User: The target is a DUF6457 domain-containing protein from Actinomycetes, possibly just one domain of it.

Its sequence is: MRGDETEKMAAMNRWLDAVCAELEVDRSVMDANSAALLRLISDVAHGPSRPGAPLTAFLVGLAGASAPGPAAPAVGERIEKVSRLVESWPGAGAPA

The starting antibody Fv is: VH: EVKLVESGEGLVKPGGSLKLSCAASGFTLEDSYSSWVRQTPEKRLDWVAYIGRSRNLIYYADTVKGRFTISRDNARNTLYLQMSSLKSEDTAMYYCTREEGYYIDDTGNVWGTGTTVTVSS VL: DIVMTQSQKFMSTSVGDRVSVTCKASQNLLDDVAWYQQKSGQSPKVVIYSASSRYSGVPDRFTGSGSGTDFTLTISNVQSEDLAEYFCHQDFSQPYTFGGGTKLEIK

Computed backbone of the complex, before any changes:
Amino acid sequence: MRGDETEKMAAMNRWLDAVCAELEVDRSVMDANSAALLRLISDVAHGPSRPGAPLTAFLVGLAGASAPGPAAPAVGERIEKVSRLVESWPGAGAPA
Amino acid sequence: EVKLVESGEGLVKPGGSLKLSCAASGFTLEDSYSSWVRQTPEKRLDWVAYIGRSRNLIYYADTVKGRFTISRDNARNTLYLQMSSLKSEDTAMYYCTREEGYYIDDTGNVWGTGTTVTVSS
Amino acid sequence: DIVMTQSQKFMSTSVGDRVSVTCKASQNLLDDVAWYQQKSGQSPKVVIYSASSRYSGVPDRFTGSGSGTDFTLTISNVQSEDLAEYFCHQDFSQPYTFGGGTKLEIK
Repeated sequence: MRGDETEKMAAMNRWLDAVCAELEVDRSVMDANSAALLRLISDVAHGPSRPGAPLTAFLVGLAGASAPGPAAPAVGERIEKVSRLVESWPGAGAPA
Repeated sequence: EVKLVESGEGLVKPGGSLKLSCAASGFTLEDSYSSWVRQTPEKRLDWVAYIGRSRNLIYYADTVKGRFTISRDNARNTLYLQMSSLKSEDTAMYYCTREEGYYIDDTGNVWGTGTTVTVSS
Repeated sequence: DIVMTQSQKFMSTSVGDRVSVTCKASQNLLDDVAWYQQKSGQSPKVVIYSASSRYSGVPDRFTGSGSGTDFTLTISNVQSEDLAEYFCHQDFSQPYTFGGGTKLEIK
């Protein structure tokens, strides 16, 4: 598809490996959720708030870590919940 | 080649209706963030309407709310602007645009060539 | 809605000069401002994004600066092909809005 897209994804994954090692976080939560999370924060940046996009990712992680049970599905469920919030945000989806 | 081509130009009387189309090629509108932007005869750029990747994520400028409807046909890869209750101040060149992608996304900002809407008696 | 104000509608300059186009926002936008160039008979095109980053293919004589509410596009060593109208634009939050434009005339 896009050649430099593959290189960017590889660079991202090397960085995330290092971050997970530094913070002692299991890489599996990112393996399961990174694509959906990137799509969510792109939607936030293009609609409700561009500066809010990375902060939304932080809040999803915080809420997922506080939930009972395995982190990967907990984070995934919260991504979906916030995606629905984006679609219901004042002005979104509302015909004039 | 990434391309946006508007069509549907017209001369319309006040109170009339017109539907603009924007055909996209080289990329998928369903994976993109799209807008209609108009340029008045005075050269002012007015954002008009926005549709996100979800067809439910829609915003309108206050000046067109209730009169204009943005929509997207994913199968035809085409963006639409249905205009009704047209006013003389709606006279403009109408552009469809693709917004720049998410930071690591290689998609850039794209504008069409524009289509003219004239509203006069 | 976020209001973007370009107080000068026209500016005149000479080839080789340095010119600055200003834009003021009605609220803090951080760095979420772009600058568009529109030459006669053409669609607008982005030259600066995120307040100071040049778009691919834009000459380094174009420089964006500022943050918060006050933003500036500076063109050094102005060339005849820089004759255009320049608009600031905010992508901080929908609805995105444009400044009123500044037309650069070259003597």

Where is the binding site?

Reply: It is mostly helical, centred on the stretch from Leu38 to Pro54, with flanking patches around Lys8 and Glu87. Everything said here about structure and binding comes from computed predictions rather than measurements. Antibody residues are marked HC or LC, for heavy or light chain, and unmarked ones are the target's. Numbering runs sequentially along each chain.

User: The starting design is the incumbent until something beats it. What about tyrosine in place of HC Ile58 and leucine in place of HC Ile104?

Reply: The predicted effect is about neutral, so neither is kept. In CDR-H2, HC Tyr58 loses a backbone hydrogen bond to Gly93 and only grazes the target. In CDR-H3, HC Leu104 still packs against Met9 and Leu38 and adds Lys8 and Met12. Loss and gain may cancel.

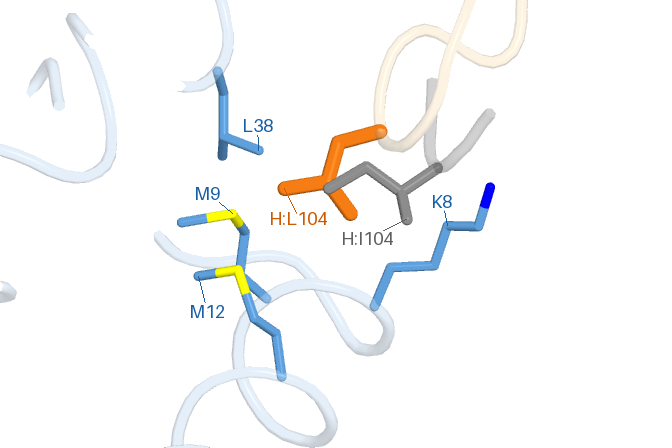
Leucine in place of HC Ile104 beside Lys8, Met9, Met12 and Leu38, with the old side chain gray, the new one orange and target residues blue. In every panel, a dashed line is a polar contact in that particular model; some don't hold up in repeat predictions, and the text doesn't count them.

User: And arginine in place of HC Asn56, with threonine in place of LC Ser93?

Reply: Binding is predicted to stay much the same, and the incumbent remains. Both original residues only brush the target. HC Arg56 forms a salt bridge with Glu87, and LC Thr93 in CDR-L3 hydrogen-bonds to the Pro48 backbone, while LC Tyr96 loses its bond to Ala45. New polar contacts may barely repay the cost of shedding water.

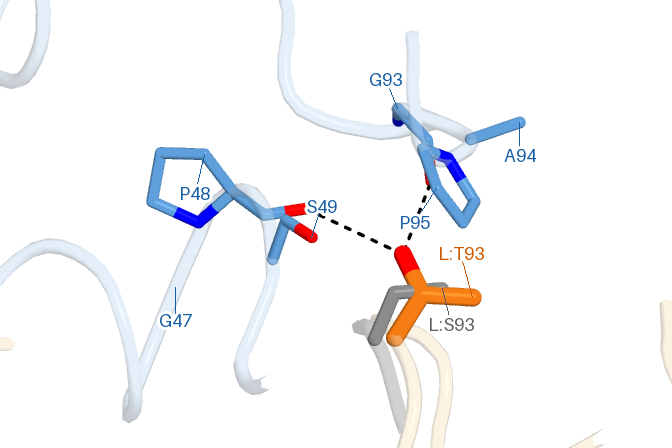
Threonine in place of LC Ser93, near Gly47, Pro48 and Ser49.

User: What about tryptophan in place of LC Asp91 and leucine in place of LC Gln94?

Reply: This pair is predicted to weaken binding and is dropped. LC Asp91 makes a salt bridge with Arg50, and LC Gln94 hydrogen-bonds to the backbone of His46 and Gly47. Hydrophobic replacements probably sacrifice the polar side-chain contacts, though the design cannot be placed reliably on the target.

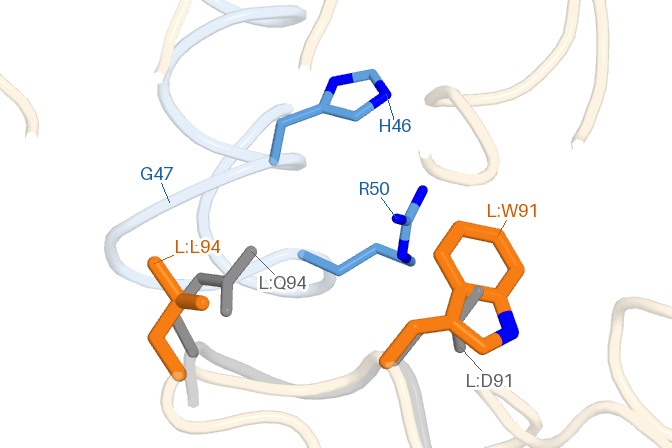
Tryptophan in place of LC Asp91 and leucine in place of LC Gln94, overlaid on the earlier pose by His46, Gly47 and Arg50.

User: How about arginine in place of HC Asn56, asparagine in place of HC Leu57 and methionine in place of HC Glu100?

Reply: Together they are predicted to strengthen binding, making this the incumbent. HC Arg56 again pairs with Glu87, HC Asn57 gives up most of the packing against Val86, and HC Met100 retains a backbone bond to His46. Three hydrogen bonds to the target's backbone disappear elsewhere, so the contacts do not readily explain the gain, and no single replacement can claim it.

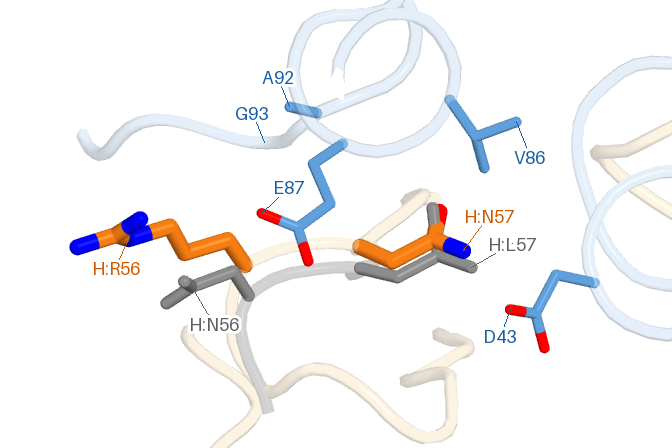
Asparagine in place of HC Leu57 and arginine in place of HC Asn56, near Asp43, Val86 and Glu87.

User: What of glutamate in place of HC Ser54 and leucine in place of HC Asn57?

Reply: The predicted effect is negative, so the incumbent stands. HC Ser54 hydrogen-bonds to Glu87, whereas the glutamate pairs with Arg39. The leucine regains packing against Val86. An extra acid near Glu87 may be unfavorable, but either replacement could be responsible.

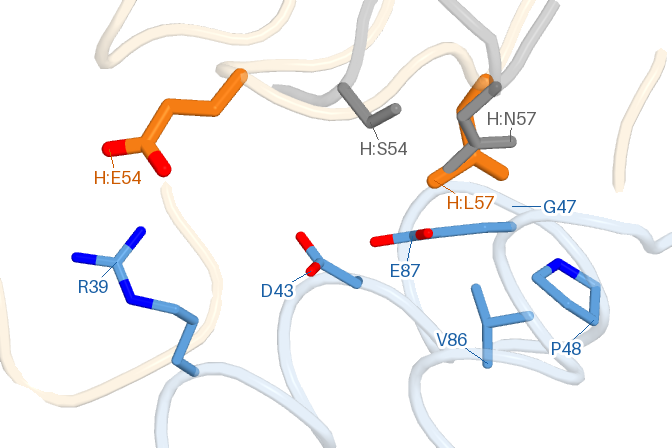
Leucine in place of HC Asn57 and glutamate in place of HC Ser54, with Arg39, Val86 and Glu87.

User: And proline in place of HC Tyr59?

Reply: It is predicted to destabilize the complex greatly and is discarded. The tyrosine lies against Gly47 and Gly91, whose lack of side chains lets a ring approach closely. Proline removes that ring and may distort the backbone, but the resulting pose is too uncertain to interpret.

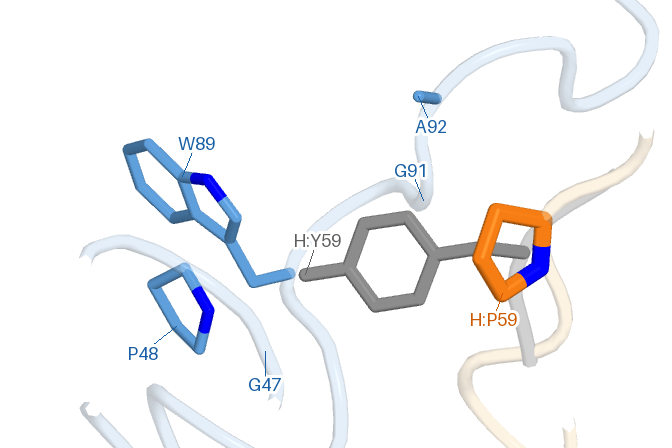
Proline in place of HC Tyr59, with Gly47, Trp89 and Gly91.

User: What does alanine in place of HC Tyr103 do?

Reply: This design is expected to be a stronger binder and becomes the incumbent. The tyrosine only skims Leu38, and alanine makes no lasting contact in this model. Nearby, however, HC Ile104 gains packing against Met9, and HC Asp106 trades an unfavorable approach to Glu5 for a salt bridge with Lys8. Removing bulk plausibly lets CDR-H3 settle better.

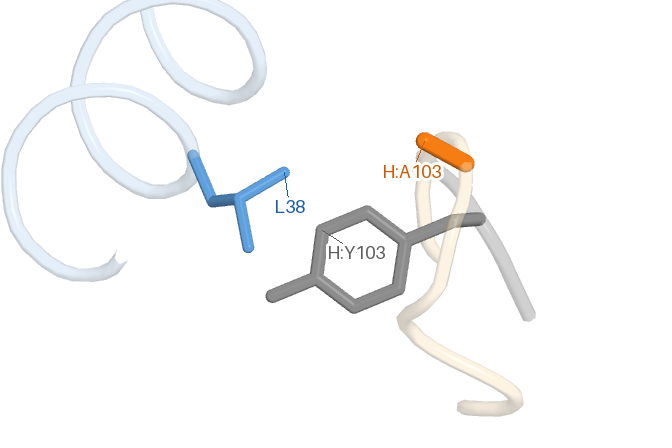
Alanine in place of HC Tyr103, near Leu38.

User: What about arginine in place of HC Thr107 and arginine in place of LC Tyr96?

Reply: The pair is predicted to stabilize the complex, and both are carried forward. HC position 107 has no steady contact before or after. LC Arg96 keeps the hydrogen bond to the His46 backbone but swaps a bond to Arg50 for a close like charge. Meanwhile HC Glu99 gains a hydrogen bond to His46 as HC Met100 loses one, and HC Tyr102 comes to rest against Arg50. These adjustments may outweigh the repulsion.

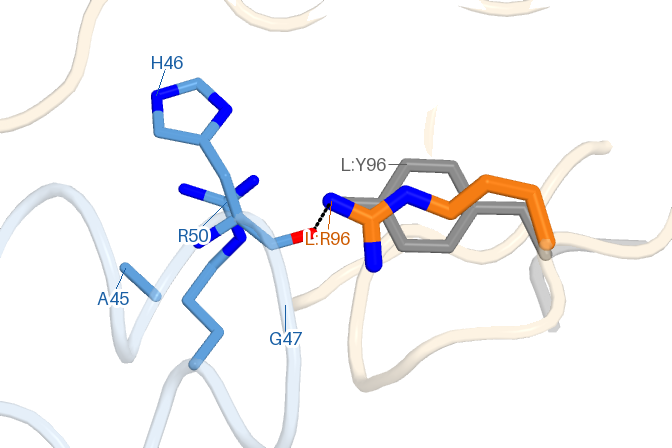
Arginine in place of LC Tyr96, beside His46 and Arg50.

User: How does serine in place of HC Tyr59 fare?

Reply: It is predicted to weaken binding, so tyrosine stays. In the incumbent, the ring covers Gly47, Trp89 and Pro90. Serine instead touches Gly91 and Ala92 and hydrogen-bonds to the latter's backbone, which apparently cannot make up for a broad aromatic surface.

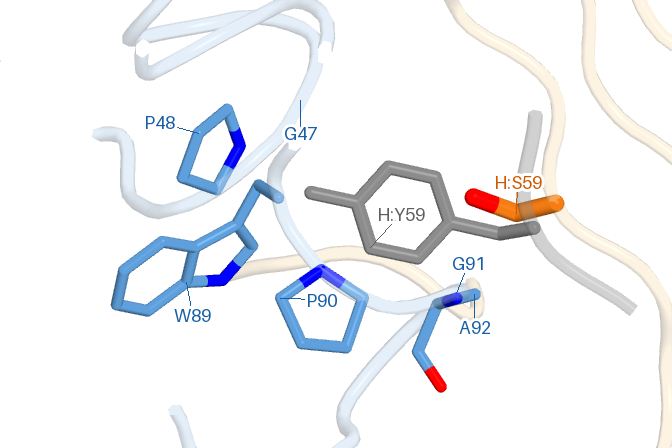
Serine in place of HC Tyr59, with Gly47, Trp89, Pro90 and Ala92.

User: And serine in place of HC Tyr50, tryptophan in place of HC Tyr59 and leucine in place of HC Tyr102?

Reply: The predicted effect is strongly negative, and none is kept. HC Ser50 loses the packing against His46 and Gly47. HC Trp59 touches Gly47 and Gly91 but leaves Trp89 and Pro90. HC Leu102 moves to Ser42 and His46, abandoning Ile41, Ala45, Arg50 and Ala53. Losing fitted rings is a likely cause, though their shares cannot be separated.

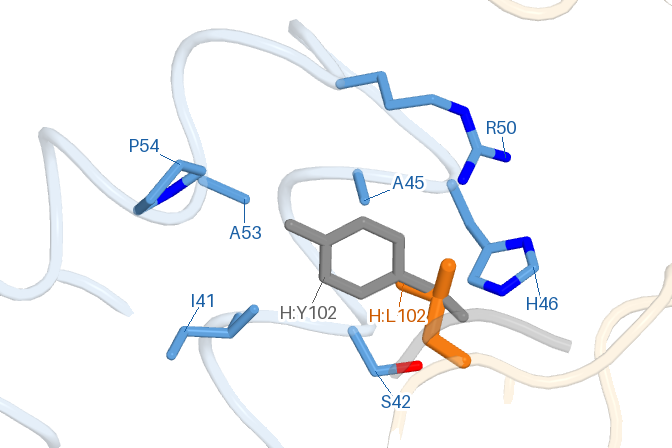
Leucine in place of HC Tyr102, among Ile41, Ser42, His46 and Arg50.

User: What about tyrosine in place of HC Ala103 and tyrosine in place of LC Arg96?

Reply: This double reversion is expected to be a much weaker binder, leaving the incumbent unchanged. HC Ala103 by now has a backbone hydrogen bond to Lys8, which tyrosine loses. LC Tyr96 regains its bond to Arg50, but HC Tyr102 stops packing there. Relieving a like-charge contact evidently does not guarantee a gain.

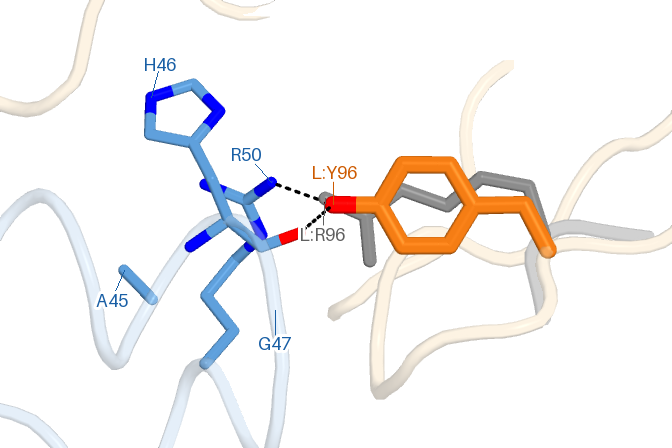
Tyrosine in place of LC Arg96, beside His46 and Arg50.

User: How about threonine in place of HC Met100, tryptophan in place of HC Ile104 and serine in place of LC Arg96?

Reply: They are predicted to destabilize the complex severely and are set aside. The pose shifts, with HC Trp104 lying against Ile41 rather than Lys8 and Met9. The hydrogen bond and salt bridge to Lys8 vanish, and LC Ser96 no longer reaches His46. HC position 100 only grazes His46 either way. Added bulk at one spot and lost reach at another may both contribute.

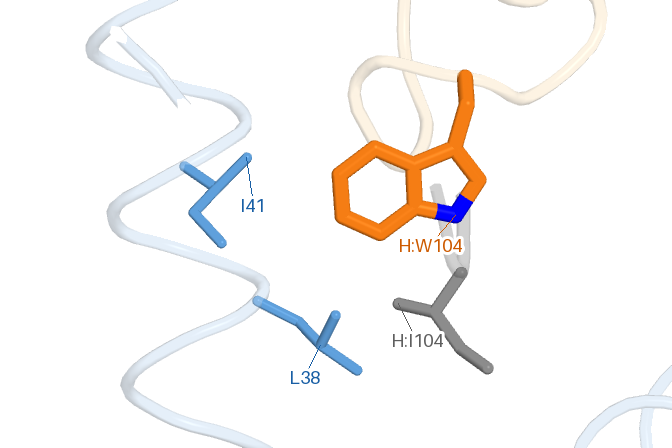
Tryptophan in place of HC Ile104, near Leu38 and Ile41, with the old binder overlaid on the new pose.

User: What of tyrosine in place of HC Glu99, glutamate in place of HC Ile104 and tyrosine in place of LC Arg96?

Reply: This combination is predicted to weaken binding sharply, so the incumbent holds. HC Tyr99 packs against His46 instead of hydrogen-bonding to it, and LC Tyr96 bonds to Arg50 but not His46. HC Glu104 gives up packing against Lys8 and Met9 and sits near Glu5, which probably repels it.

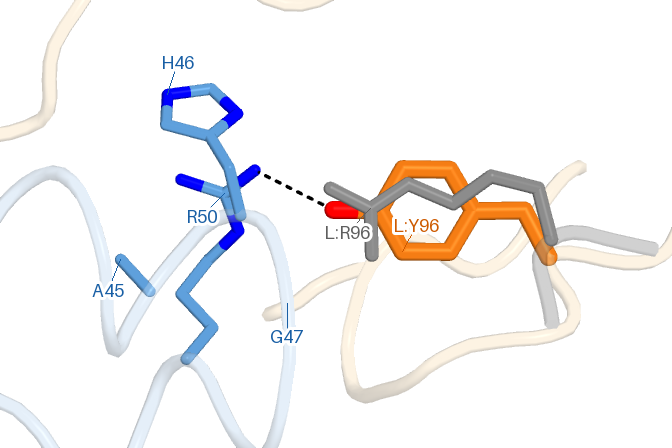
Tyrosine in place of LC Arg96, with Ala45, His46, Gly47 and Arg50.

User: And glutamate in place of HC Met100, with tyrosine in place of HC Ala103?

Reply: The predicted effect is negative, and neither is adopted. HC position 100 still hardly meets His46. The tyrosine loses the backbone bond to Lys8, and HC Asp106 again approaches Glu5, consistent with bulk here unsettling the loop.

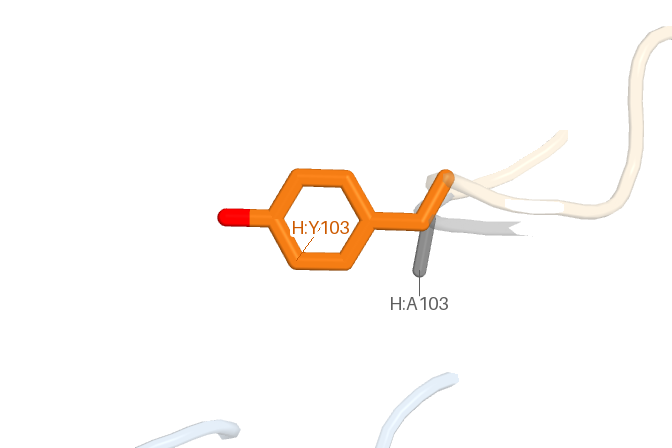
Tyrosine in place of HC Ala103, with no target residue near enough to show.

User: What about histidine in place of HC Tyr102, threonine in place of LC Leu30 and tyrosine in place of LC Phe92?

Reply: The design is expected to be a weaker binder and is not kept. HC His102 retains Ala45 and hydrogen-bonds to Arg50 but loses Ile41 and Ala53. In CDR-L1, LC Thr30 loses contact with Pro51, while LC Tyr92 preserves the contacts with Arg50 and Pro51. Reduced hydrophobic packing is a plausible cause.

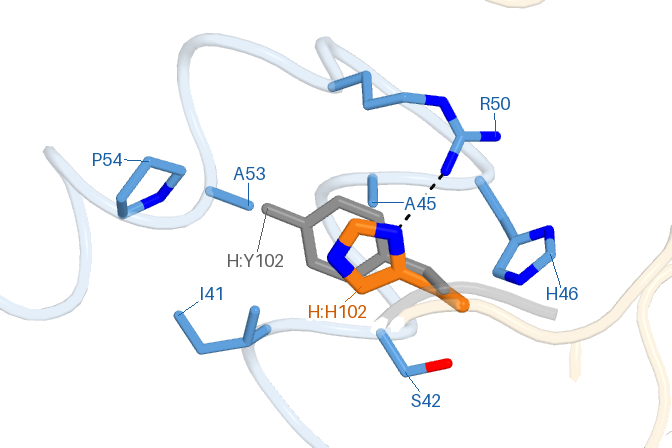
Histidine in place of HC Tyr102, among Ile41, Ala45, Arg50 and Ala53.

User: And tryptophan in place of HC Tyr102?

Reply: It is predicted to destabilize the complex, so tyrosine remains. Tryptophan keeps the same partners and adds Pro54, but HC Tyr50 loses its packing against His46. The larger ring may disturb the neighboring fit.

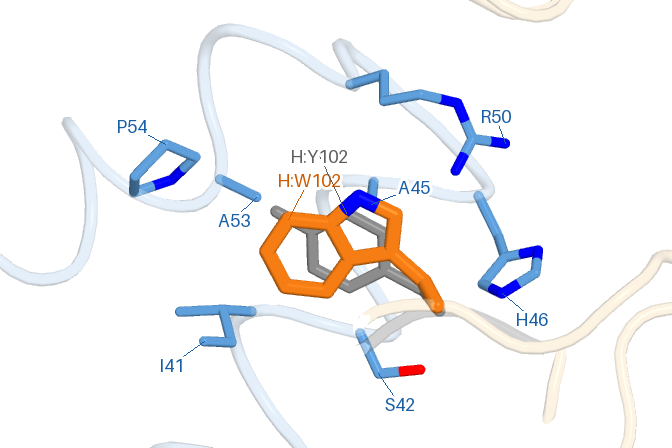
Tryptophan in place of HC Tyr102, among Ile41, Ala45, Arg50, Ala53 and Pro54.

User: Which design is best overall?

Reply: The incumbent, which is expected to be a much stronger binder than the start. Its replacements are HC Arg56, HC Asn57, HC Met100, HC Ala103, HC Arg107 and LC Arg96.

Its sequence is: VH: EVKLVESGEGLVKPGGSLKLSCAASGFTLEDSYSSWVRQTPEKRLDWVAYIGRSRRNIYYADTVKGRFTISRDNARNTLYLQMSSLKSEDTAMYYCTREMGYAIDDRGNVWGTGTTVTVSS VL: DIVMTQSQKFMSTSVGDRVSVTCKASQNLLDDVAWYQQKSGQSPKVVIYSASSRYSGVPDRFTGSGSGTDFTLTISNVQSEDLAEYFCHQDFSQPRTFGGGTKLEIK

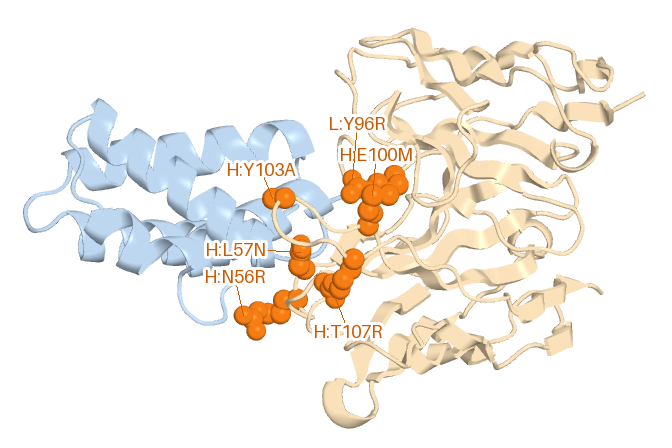
The whole final complex, with the target pale blue, the binder pale orange and side chains that differ from the start as orange spheres.

User: What does this target want from a binder?

Reply: The predictions favor polar partners around His46 and Arg50, flanked by tyrosines. HC Glu99, LC Gln94 and LC Arg96 hydrogen-bond to His46, and LC Asp91 pairs with Arg50. HC Tyr59 covers Gly47, Trp89 and Pro90, while HC Tyr102 fits the patch around Ile41 and Ala45. HC Tyr33 and HC Arg53 hold Asp43, though no design varies them.

At the edges, they favor a small residue at HC 103, an aliphatic one at HC 104 against Lys8 and Met9, and complementary charges: HC Asp106 for Lys8 and HC Arg56 for Glu87. Single replacements support only the choices at HC 59, 102 and 103, so the rest is less certain.

They argue against proline or serine at HC 59, tryptophan at HC 102 and tyrosine at HC 103. More tentatively, they disfavor bulky or acidic residues at HC 104, hydrophobic ones at LC 91 and 94, and giving up LC Arg96. Throughout, added contacts are a poor guide unless the neighboring fit survives.